# Computed mutational analysis of a nanobody against a Solanum RNase H family protein

The target was an RNase H family protein from Solanum, and the sequence modelled may be only one domain of it. The binder was a nanobody of 122 residues. All structures and outcomes described here were computed from models and interface scores; none was measured in an experiment. Residues are numbered sequentially along each chain shown, not by an antibody scheme.

Target sequence: MEVMKNFTESQDKRIGSSIEKMGDRDRSDVRGQVYSILESPVFELYTTEQRIKAAMILCKDDKKMELFLRMGEHDRQTMMWMAVHDKL

Starting nanobody sequence: QVQLQESGGGLVQAGGSLRLSCAASGNLGSVEIMGWYRQAPGKEREFVASITKDLITNYADSVKGRFTISRDNAKNTVYLQMNSLKPEDTAVYYCAVLILNLPGGINVSRYWGQGTQVTVSS

A model of the two together, with the target as the first chain:
């Protein structure tokens, strides 16, 4: 069964792969959270194109994503505007 | 320090028209985006339309083709022309604005009006 992958070598590869997948999964999960906030009613005044632009800018930089997720809502308004207007 | 004054709501028969206005005043920086949301009884507040200071518009699918948003940047006033009104359009309509202030740094805040009732009878 693939879940166990069934060898000592397979276990070693699974652990290494899990570390890489966990990093990629964590980044993917963080990107999903950023996008979810950008799709919320808080940002619906922005056009779809502006929200997509902000998502692309925020999601290419792990530190920006982490800051955006940790900010309060009022600071997110400023960071959103900065992303849309190339001030990040 | 920012005041939003909505007007133009009322009672209208289905198929009719109304024009909403919202004027922003007070200690304003740059009024970046102006728009409208609505909330029907028992429903969540939903986006209706917005317009940027460069006059780029955005509409909810439910109102596209029937509603037209416009703004007068000199008066910091946004308008919503609502045509072909349906009973489903009955809601409190809220003005919303996004304001950029720059003294000493970038600060962006969203402000809400108090709402104006629109009632569309069949």
């Amino acid at each position: 069964m693939e879940v166990m992958k069934n060898f000592t070598e397979s276990q070693d590869k699974r652990i290494g792969s899990s570390i890489e997948k966990m990093g990629d999964r964590d980044r993917s999960d963080v990107r999903g959270q950023v996008y979810s906030i950008l799709e919320s009613p808080v940002f619906e005044l922005y056009t779809t194109e502006q929200r997509i632009k902000a998502a692309m800018i925020l999601c290419k930089d792990d530190k920006k994503m982490e800051l955006f997720l940790r900010m309060g809502e009022h600071d997110r308004q400023t960071m959103m505007w900065m992303a849309v207007h190339d001030k990040l | 320090q920012v005041q939003l004054q909505e007007s133009g709501g009322g009672l209208v028969q289905a198929g009719g028209s109304l024009r909403l206005s919202c004027a922003a005043s007070g200690n304003l920086g740059s009024v970046e985006i102006m728009g409208w949301y609505r909330q029907a009884p028992g429903k969540e507040r939903e986006f209706v339309a917005s317009i940027t200071k460069d006059l780029i518009t955005n509409y909810a699918d439910s109102v596209k083709g029937r509603f037209t948003i416009s703004r007068d940047n000199a008066k910091n006033t946004v308008y919503l022309q609502m045509n072909s009104l349906k009973p489903e359009d009955t809601a409190v309509y809220y003005c919303a604005v996004l304001i950029l202030n720059l003294p000493g740094g970038i600060n962006v805040s969203r402000y809400w009006g108090q709402g104006t009732q629109v009632t569309v009878s069949s």

In the starting model, the nanobody bridged two parts of the target. One was the segment from Pro41 to Thr47, where a helix ran into a loop; the other was a helix presenting His74, Gln77, Thr78, Trp81 and Met82. On the binder side, Ile33 of CDR1 lay against target Leu45 and Tyr46, while the side chain of Ser50 in CDR2 hydrogen-bonded to the backbone of Leu45. Framework Tyr37 bonded to the backbone of Pro41 and Leu45. Glu32 of CDR1 bonded to Trp81. CDR3 supplied much of the rest: Ala96 and Leu98 met the loop, Leu100, Ile106 and Val108 covered the Trp81 helix, and Arg110 reached the backbone of Pro41 and Val42. This design was the first baseline, and each variant was compared with the best design so far.

## 1. S50Q, I56H and L98A

This variant combined two CDR2 mutations, S50Q and I56H, with L98A in CDR3. It scored far below the baseline, which was retained. In the baseline, Ser50 bonded to the backbone of Leu45, Leu98 lay against Tyr46, and Ile56 made only slight contact with Thr47. The variant gave no dependable placement on the target, so its new contacts could not be read. A plausible contributor was the loss of nonpolar surface at position 98, but the three mutations could not be separated.

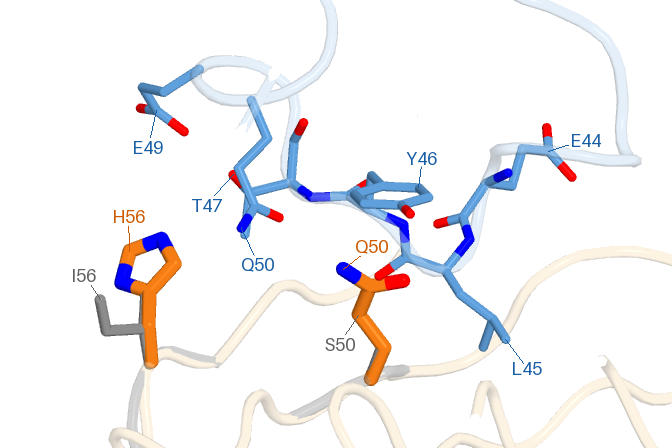
S50Q and I56H near target residues Glu44, Leu45, Tyr46, Thr47, Glu49 and Gln50, with the old side chains in gray, the new ones in orange and the target in blue; the variant is laid onto the earlier design's pose. Each close-up shows one of several predicted models, with close polar atoms joined by dashes; only those that persist from model to model count as bonds in the text.

## 2. V108I

The single CDR3 mutation V108I was predicted to be deleterious, and the baseline stood. Val108 had packed against Gln77, Thr78 and Trp81 while its backbone hydrogen-bonded to Thr78. Ile108 kept all three packing contacts but lost the backbone bond. Elsewhere, Leu98 gained contact with Leu45, and Tyr37 lost its bond to the backbone of Pro41. The likely reason is size: the slightly larger side chain may have shifted the loop enough to cost polar contacts.

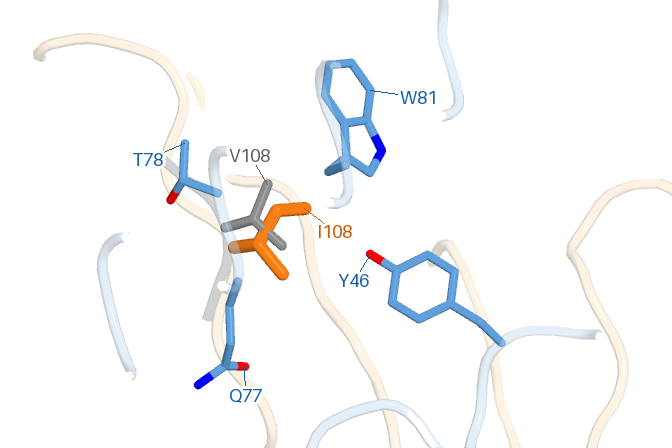
V108I beside target residues Tyr46, Gln77, Thr78 and Trp81.

## 3. L100I, I106Y and V108I

Three CDR3 mutations, L100I, I106Y and V108I, were made together on the same baseline. Computed binding went down sharply, and the variant was not adopted. The original residues formed a nonpolar group on the target helix: Leu100 on Trp81, Ile106 on Thr78, Trp81 and Met82, and Val108 on Gln77, Thr78 and Trp81. No trustworthy arrangement replaced it. The bulk of tyrosine at position 106 may have been hard to accommodate there, although V108I had already been unfavorable alone and the shares of the other two were unknown.

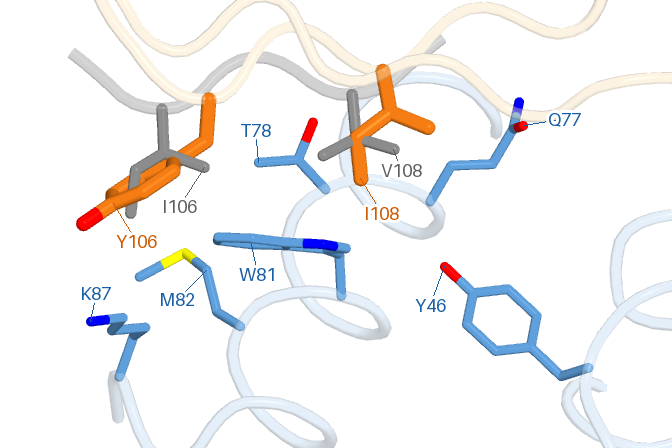
V108I and I106Y beside target residues Tyr46, Gln77, Thr78, Trp81, Met82 and Lys87.

## 4. P103D, N107S and R110H

This variant carried P103D, N107S and R110H, all in CDR3. It was predicted to be neutral, scoring about level with the baseline, which was kept. Position 103 had no steady target contact before or after. Asn107 had grazed Thr78, and Ser107 grazed both His74 and Thr78. The larger change was at position 110: the arginine side chain's bonds to the backbone of Pro41 and Val42 disappeared, as did its packing on Leu45. His110 still packed on Val42, and its backbone bonded to Gln77. These losses and gains may have offset one another.

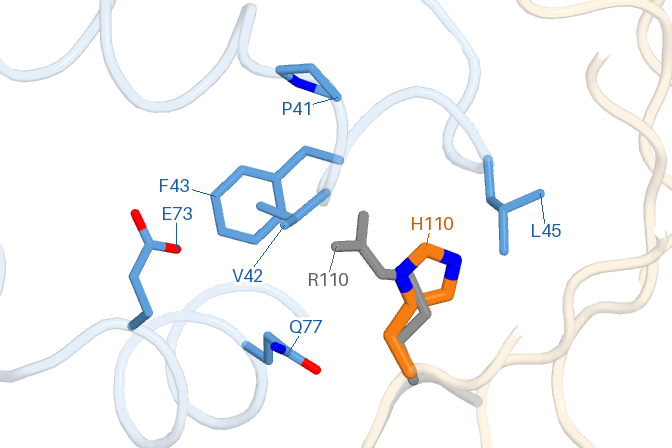
R110H beside target residues Pro41, Val42, Phe43, Leu45, Glu73 and Gln77.

## 5. I33L, G35R and R110S

Here I33L and G35R in CDR1 were joined by R110S in CDR3. The modelled interface deteriorated severely, and the baseline remained in place. Ile33 had packed on Leu45 and Tyr46, Gly35 had lightly touched Leu45, and Arg110 had bonded to the backbone of Pro41 and Val42. None of these contacts could be traced in the variant, whose position on the target was unreliable. Placing a large, charged arginine where glycine had sat close to Leu45 is a reasonable suspect, but the combination does not prove it.

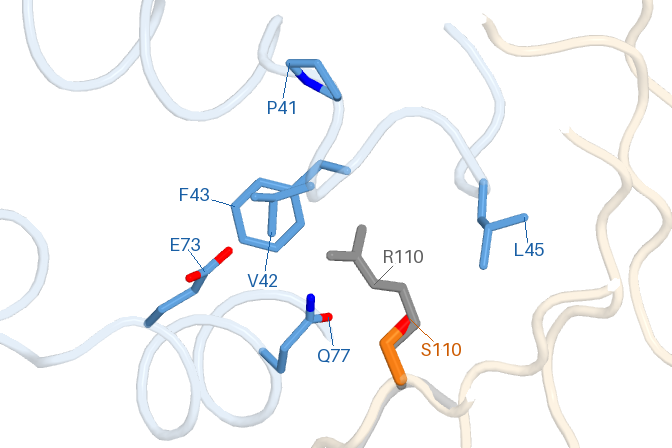
R110S beside target residues Pro41, Val42, Phe43, Leu45, Glu73 and Gln77, with the variant laid onto the earlier design's pose.

## 6. I56A, L98I and P103E

The mutations were I56A in CDR2 and L98I and P103E in CDR3. Together they were predicted to strengthen binding, and this variant became the new baseline. Ala56 touched Thr47 as lightly as Ile56 had, and position 103 still had no steady contact. At position 98, leucine had packed on Tyr46 alone, whereas isoleucine packed on both Leu45 and Tyr46. The backbone of Arg110 also gained a hydrogen bond to Gln77. The wider nonpolar contact at position 98 offers a likely explanation, though the gain belongs to the set of three and not demonstrably to L98I.

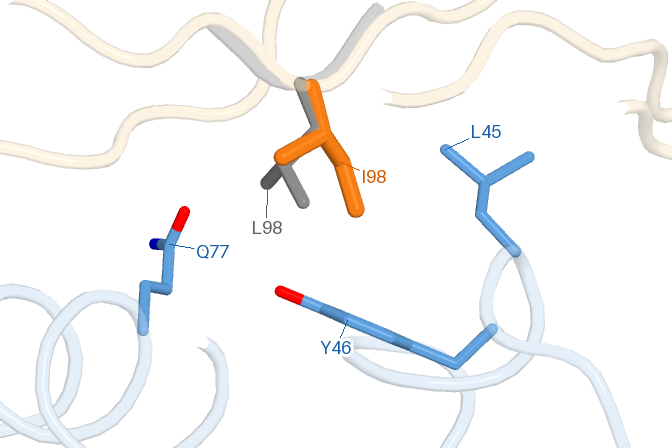
L98I beside target residues Leu45, Tyr46 and Gln77.

## 7. E32Y, S50N and V108L

On the new baseline, E32Y in CDR1, S50N in CDR2 and V108L in CDR3 were combined. The variant scored far below it and was set aside. Glu32 had bonded to and packed on Trp81, Ser50 had bonded to the backbone of Leu45, and Val108 had combined packing with a backbone bond to Thr78. The model offered no reliable view of what followed. All three replacements were larger than the originals, so crowding is a possible cause, but no single mutation could be blamed.

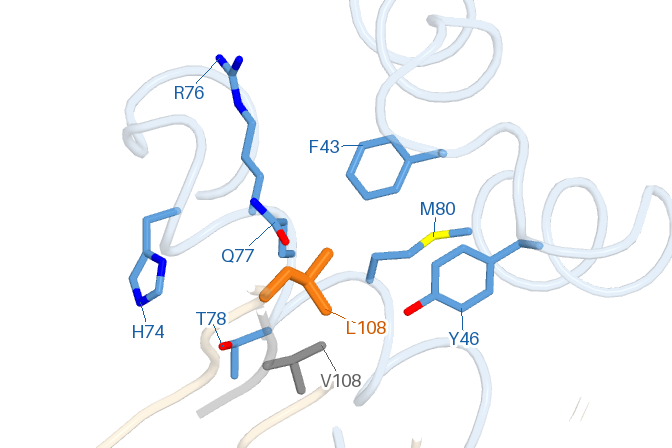
V108L beside target residues Phe43, Tyr46, His74, Arg76, Gln77, Thr78 and Met80, with the variant laid onto the earlier design's pose.

## 8. N107S

N107S, a single mutation in CDR3, left computed binding about the same, and the baseline was not replaced. In this baseline Asn107 hydrogen-bonded to target His74. Ser107 lost that bond and only brushed Thr78. The shorter polar side chain probably reached less far, and the even score suggests that the bond to His74 contributed little to the prediction.

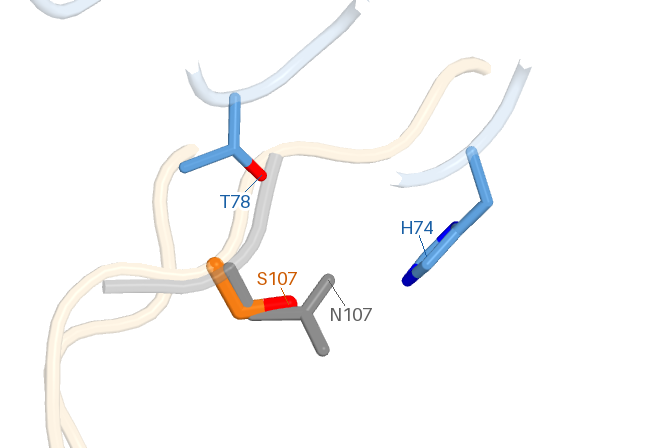
N107S beside target residues His74 and Thr78.

## 9. G35D, I106S and V108A

This variant paired G35D in CDR1 with I106S and V108A in CDR3. It was predicted to weaken binding greatly, and the baseline was retained. Gly35 had only grazed Leu45, but Ile106 had covered Thr78, Trp81 and Met82, and Val108 had packed beside it on Gln77, Thr78 and Trp81. The variant had no well-defined pose to compare. Two of the mutations removed nonpolar surface facing the Trp81 helix, which may explain much of the drop, while G35D added a charge near Leu45 whose effect was not isolated.

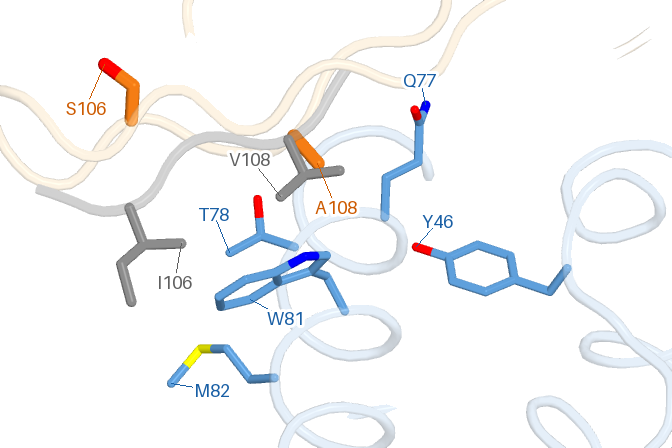
V108A and I106S beside target residues Tyr46, Gln77, Thr78, Trp81 and Met82, with the variant laid onto the earlier design's pose.

## 10. A96Y

The single mutation A96Y, at the start of CDR3, was predicted to be strongly deleterious, so the baseline stayed. Ala96 had packed its small side chain on target Leu45. With tyrosine there, the model no longer placed the nanobody with any certainty. Since nothing else had changed, the result points to position 96 itself, and the most likely reason is that the space beside Leu45 was too tight for a large aromatic ring.

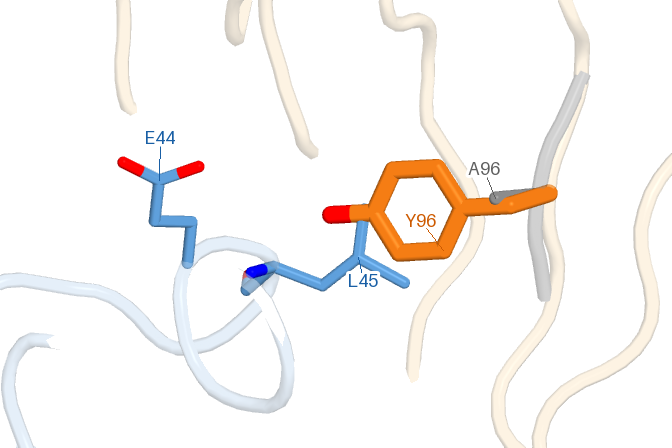
A96Y beside target residues Glu44 and Leu45, with the variant laid onto the earlier design's pose.

## 11. I33L, I98V and I106V

Three exchanges among nonpolar residues were tested together: I33L in CDR1, and I98V and I106V in CDR3. The variant scored below the baseline and was not carried forward. Leu33 kept the contacts of Ile33 with Leu45 and Tyr46. Val98 still packed on Leu45 but lost Tyr46, and Val106 held Thr78 and Trp81 but lost Met82. Valine is smaller than isoleucine, so the two CDR3 positions probably covered less of the target's nonpolar surface.

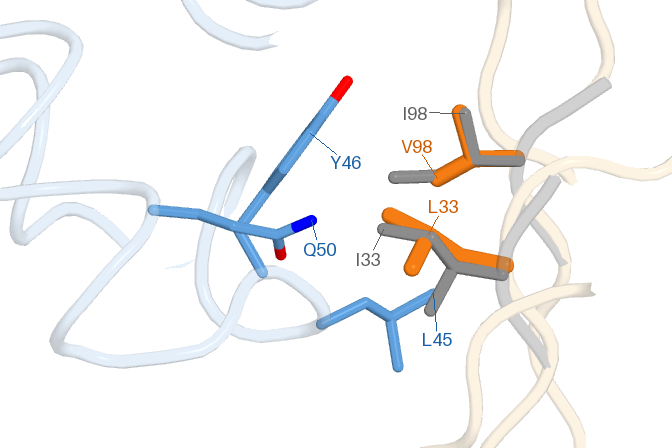
I33L and I98V beside target residues Leu45, Tyr46 and Gln50.

## 12. E32T, S50A and N107G

E32T in CDR1, S50A in CDR2 and N107G in CDR3 formed the next variant. Its modelled interface was much poorer than the baseline, which was kept. The original side chains supplied three polar links: Glu32 to Trp81, Ser50 to the backbone of Leu45, and Asn107 to His74. The variant's own contacts were too uncertain to interpret. Alanine and glycine cannot form side-chain hydrogen bonds, so lost polar contacts may have contributed. N107S had been neutral, which makes the His74 link alone an unlikely explanation.

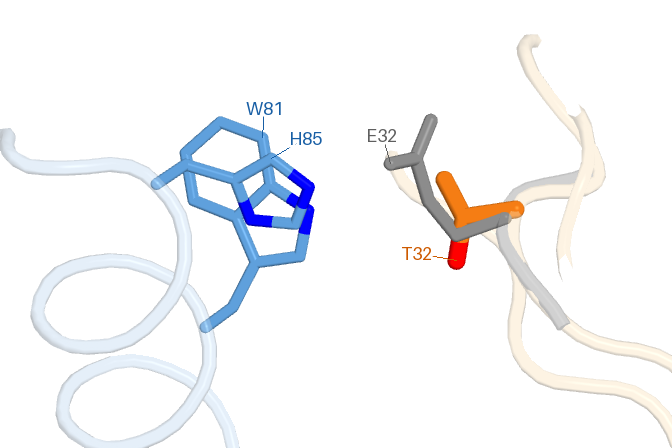
E32T beside target residues Trp81 and His85.

## 13. L100I

L100I, made alone in CDR3, caused a large predicted loss, and the baseline held. The direct contact hardly explains this, because Ile100 packed on Trp81 just as Leu100 had. The recorded difference lay nearby, where the backbone of Val108 lost its hydrogen bond to Thr78. The altered side-chain shape may have disturbed the loop, but the size of the drop remained only partly explained.

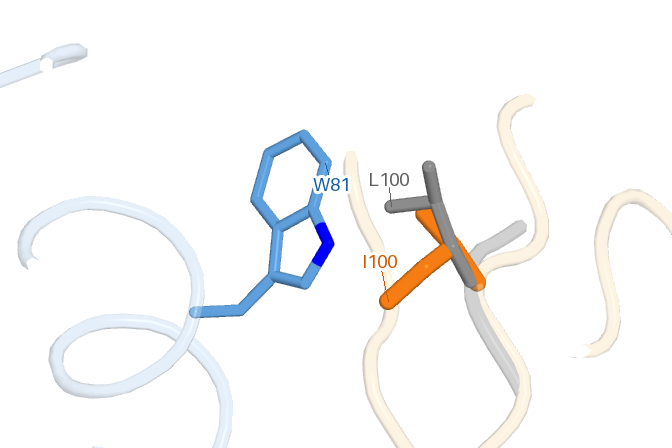
L100I beside target residue Trp81.

## 14. A96S

At position 96 in CDR3, A96S was predicted to weaken binding, and the baseline was unchanged. Ala96 had packed on Leu45; Ser96 only skimmed it. The backbone bond from Arg110 to Gln77 was lost as well. Serine is close to alanine in size but polar, so it was probably less suited to the nonpolar side chain of Leu45.

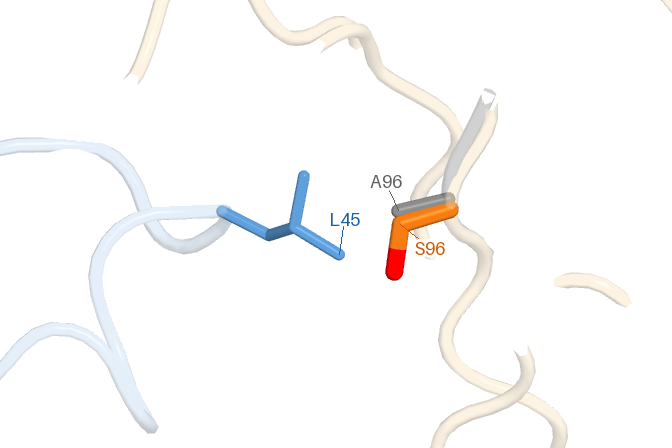
A96S beside target residue Leu45.

## 15. V97W, L100S and I106S

This CDR3 variant combined V97W, L100S and I106S. Computed binding went down, and the variant was rejected. Trp97 touched Leu45 no more than Val97 had, and Ser100 still packed on Trp81. Ser106 gave up the packing of Ile106 on Thr78, Trp81 and Met82, leaving a hydrogen bond from its backbone to Thr78. Glu32 gained a bond to His85. These polar gains apparently did not repay the lost nonpolar contact, though the three mutations were not tested apart.

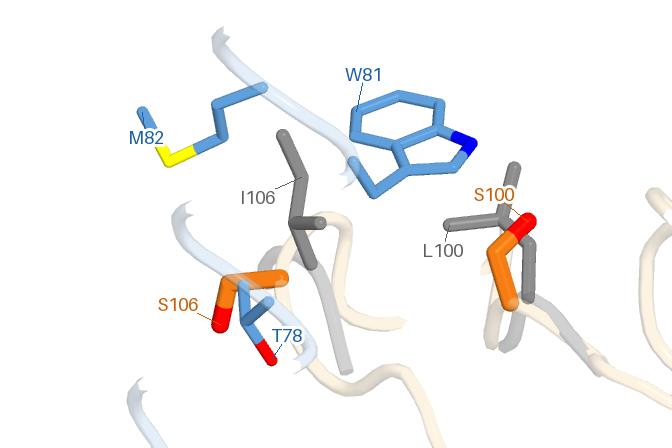
I106S and L100S beside target residues Thr78, Trp81 and Met82.

## 16. R110L

R110L, a single mutation near the end of CDR3, improved the modelled interface and set a new baseline. Arg110 had bonded through its side chain to the backbone of Pro41 and Val42, packed on Val42 and Leu45, and bonded through its backbone to Gln77. Leu110 gave up all the hydrogen bonds and packed on Val42 and Gln77. Tyr37 now packed on Pro41, and Ser109 bonded to His74. An uncharged, nonpolar side chain probably suited the surface around Val42 better than arginine did.

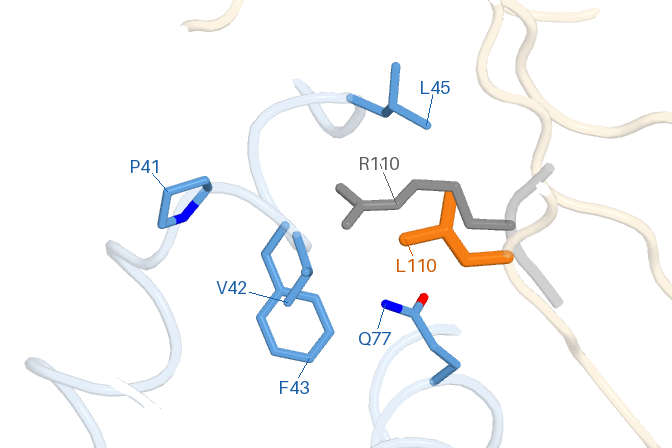
R110L beside target residues Pro41, Val42, Phe43, Leu45 and Gln77.

## 17. A96Y

A96Y was tested again, now on the baseline carrying Leu110. It was once more predicted to be highly unfavorable, and the baseline was kept. Ala96 still packed on Leu45 in that design, and with tyrosine the placement again became unreliable. The change at position 110 had not made room for the larger ring, which is consistent with a tight fit at position 96.

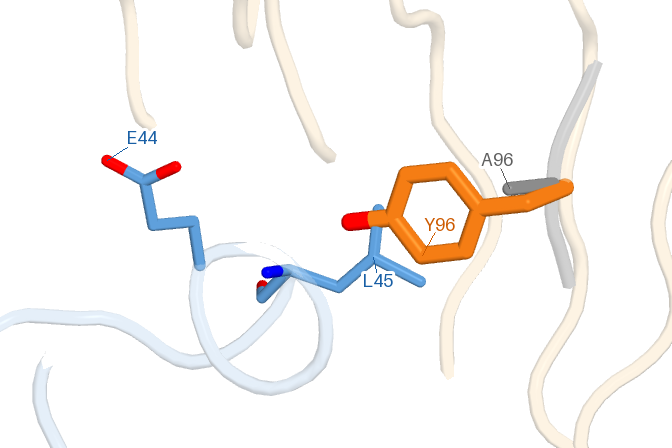
A96Y beside target residues Glu44 and Leu45, with the variant laid onto the earlier design's pose.

## Final design and what the target favored

The best design was the R110L variant, which differed from the start by I56A, L98I, P103E and R110L. It was predicted to be far better than the starting design, with moderate confidence in its modelled interface.

Final nanobody sequence: QVQLQESGGGLVQAGGSLRLSCAASGNLGSVEIMGWYRQAPGKEREFVASITKDLATNYADSVKGRFTISRDNAKNTVYLQMNSLKPEDTAVYYCAVIILNLEGGINVSLYWGQGTQVTVSS

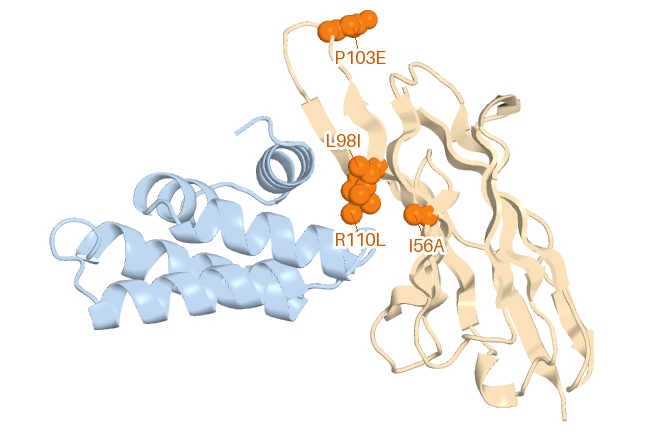
The whole final complex, with the target in pale blue, the binder in pale orange and the side chains that differ from the start as orange spheres.

The predictions favored a binder that covered Leu45 and Tyr46 on the loop and Trp81 on the helix with well-fitted nonpolar side chains. Position 96 had the clearest requirement: a small, nonpolar residue against Leu45, since serine was worse and tyrosine far worse, each tested alone. Position 98 appeared to favor isoleucine, which reached both Leu45 and Tyr46, although alanine, valine and isoleucine were all tested only in combinations.

Facing the helix, leucine was preferred to isoleucine at position 100, and valine to isoleucine at position 108, where the backbone bond to Thr78 seemed worth preserving. Isoleucine at position 106 covered Trp81 and Met82; tyrosine, serine and valine there appeared only in losing combinations. At position 110, leucine beside Val42 and Gln77 was better than arginine, while histidine was neutral and serine unfavorable within their sets.

The polar contacts of Glu32 with Trp81 and of Ser50 with the Leu45 backbone were sensible to keep, because every combination that replaced them failed, though neither was tested alone. Position 107 tolerated serine, and position 103 had no steady contact to optimize. The predictions advised against bulk at position 96, loss of nonpolar cover over Trp81 and, more tentatively, charged residues at position 35.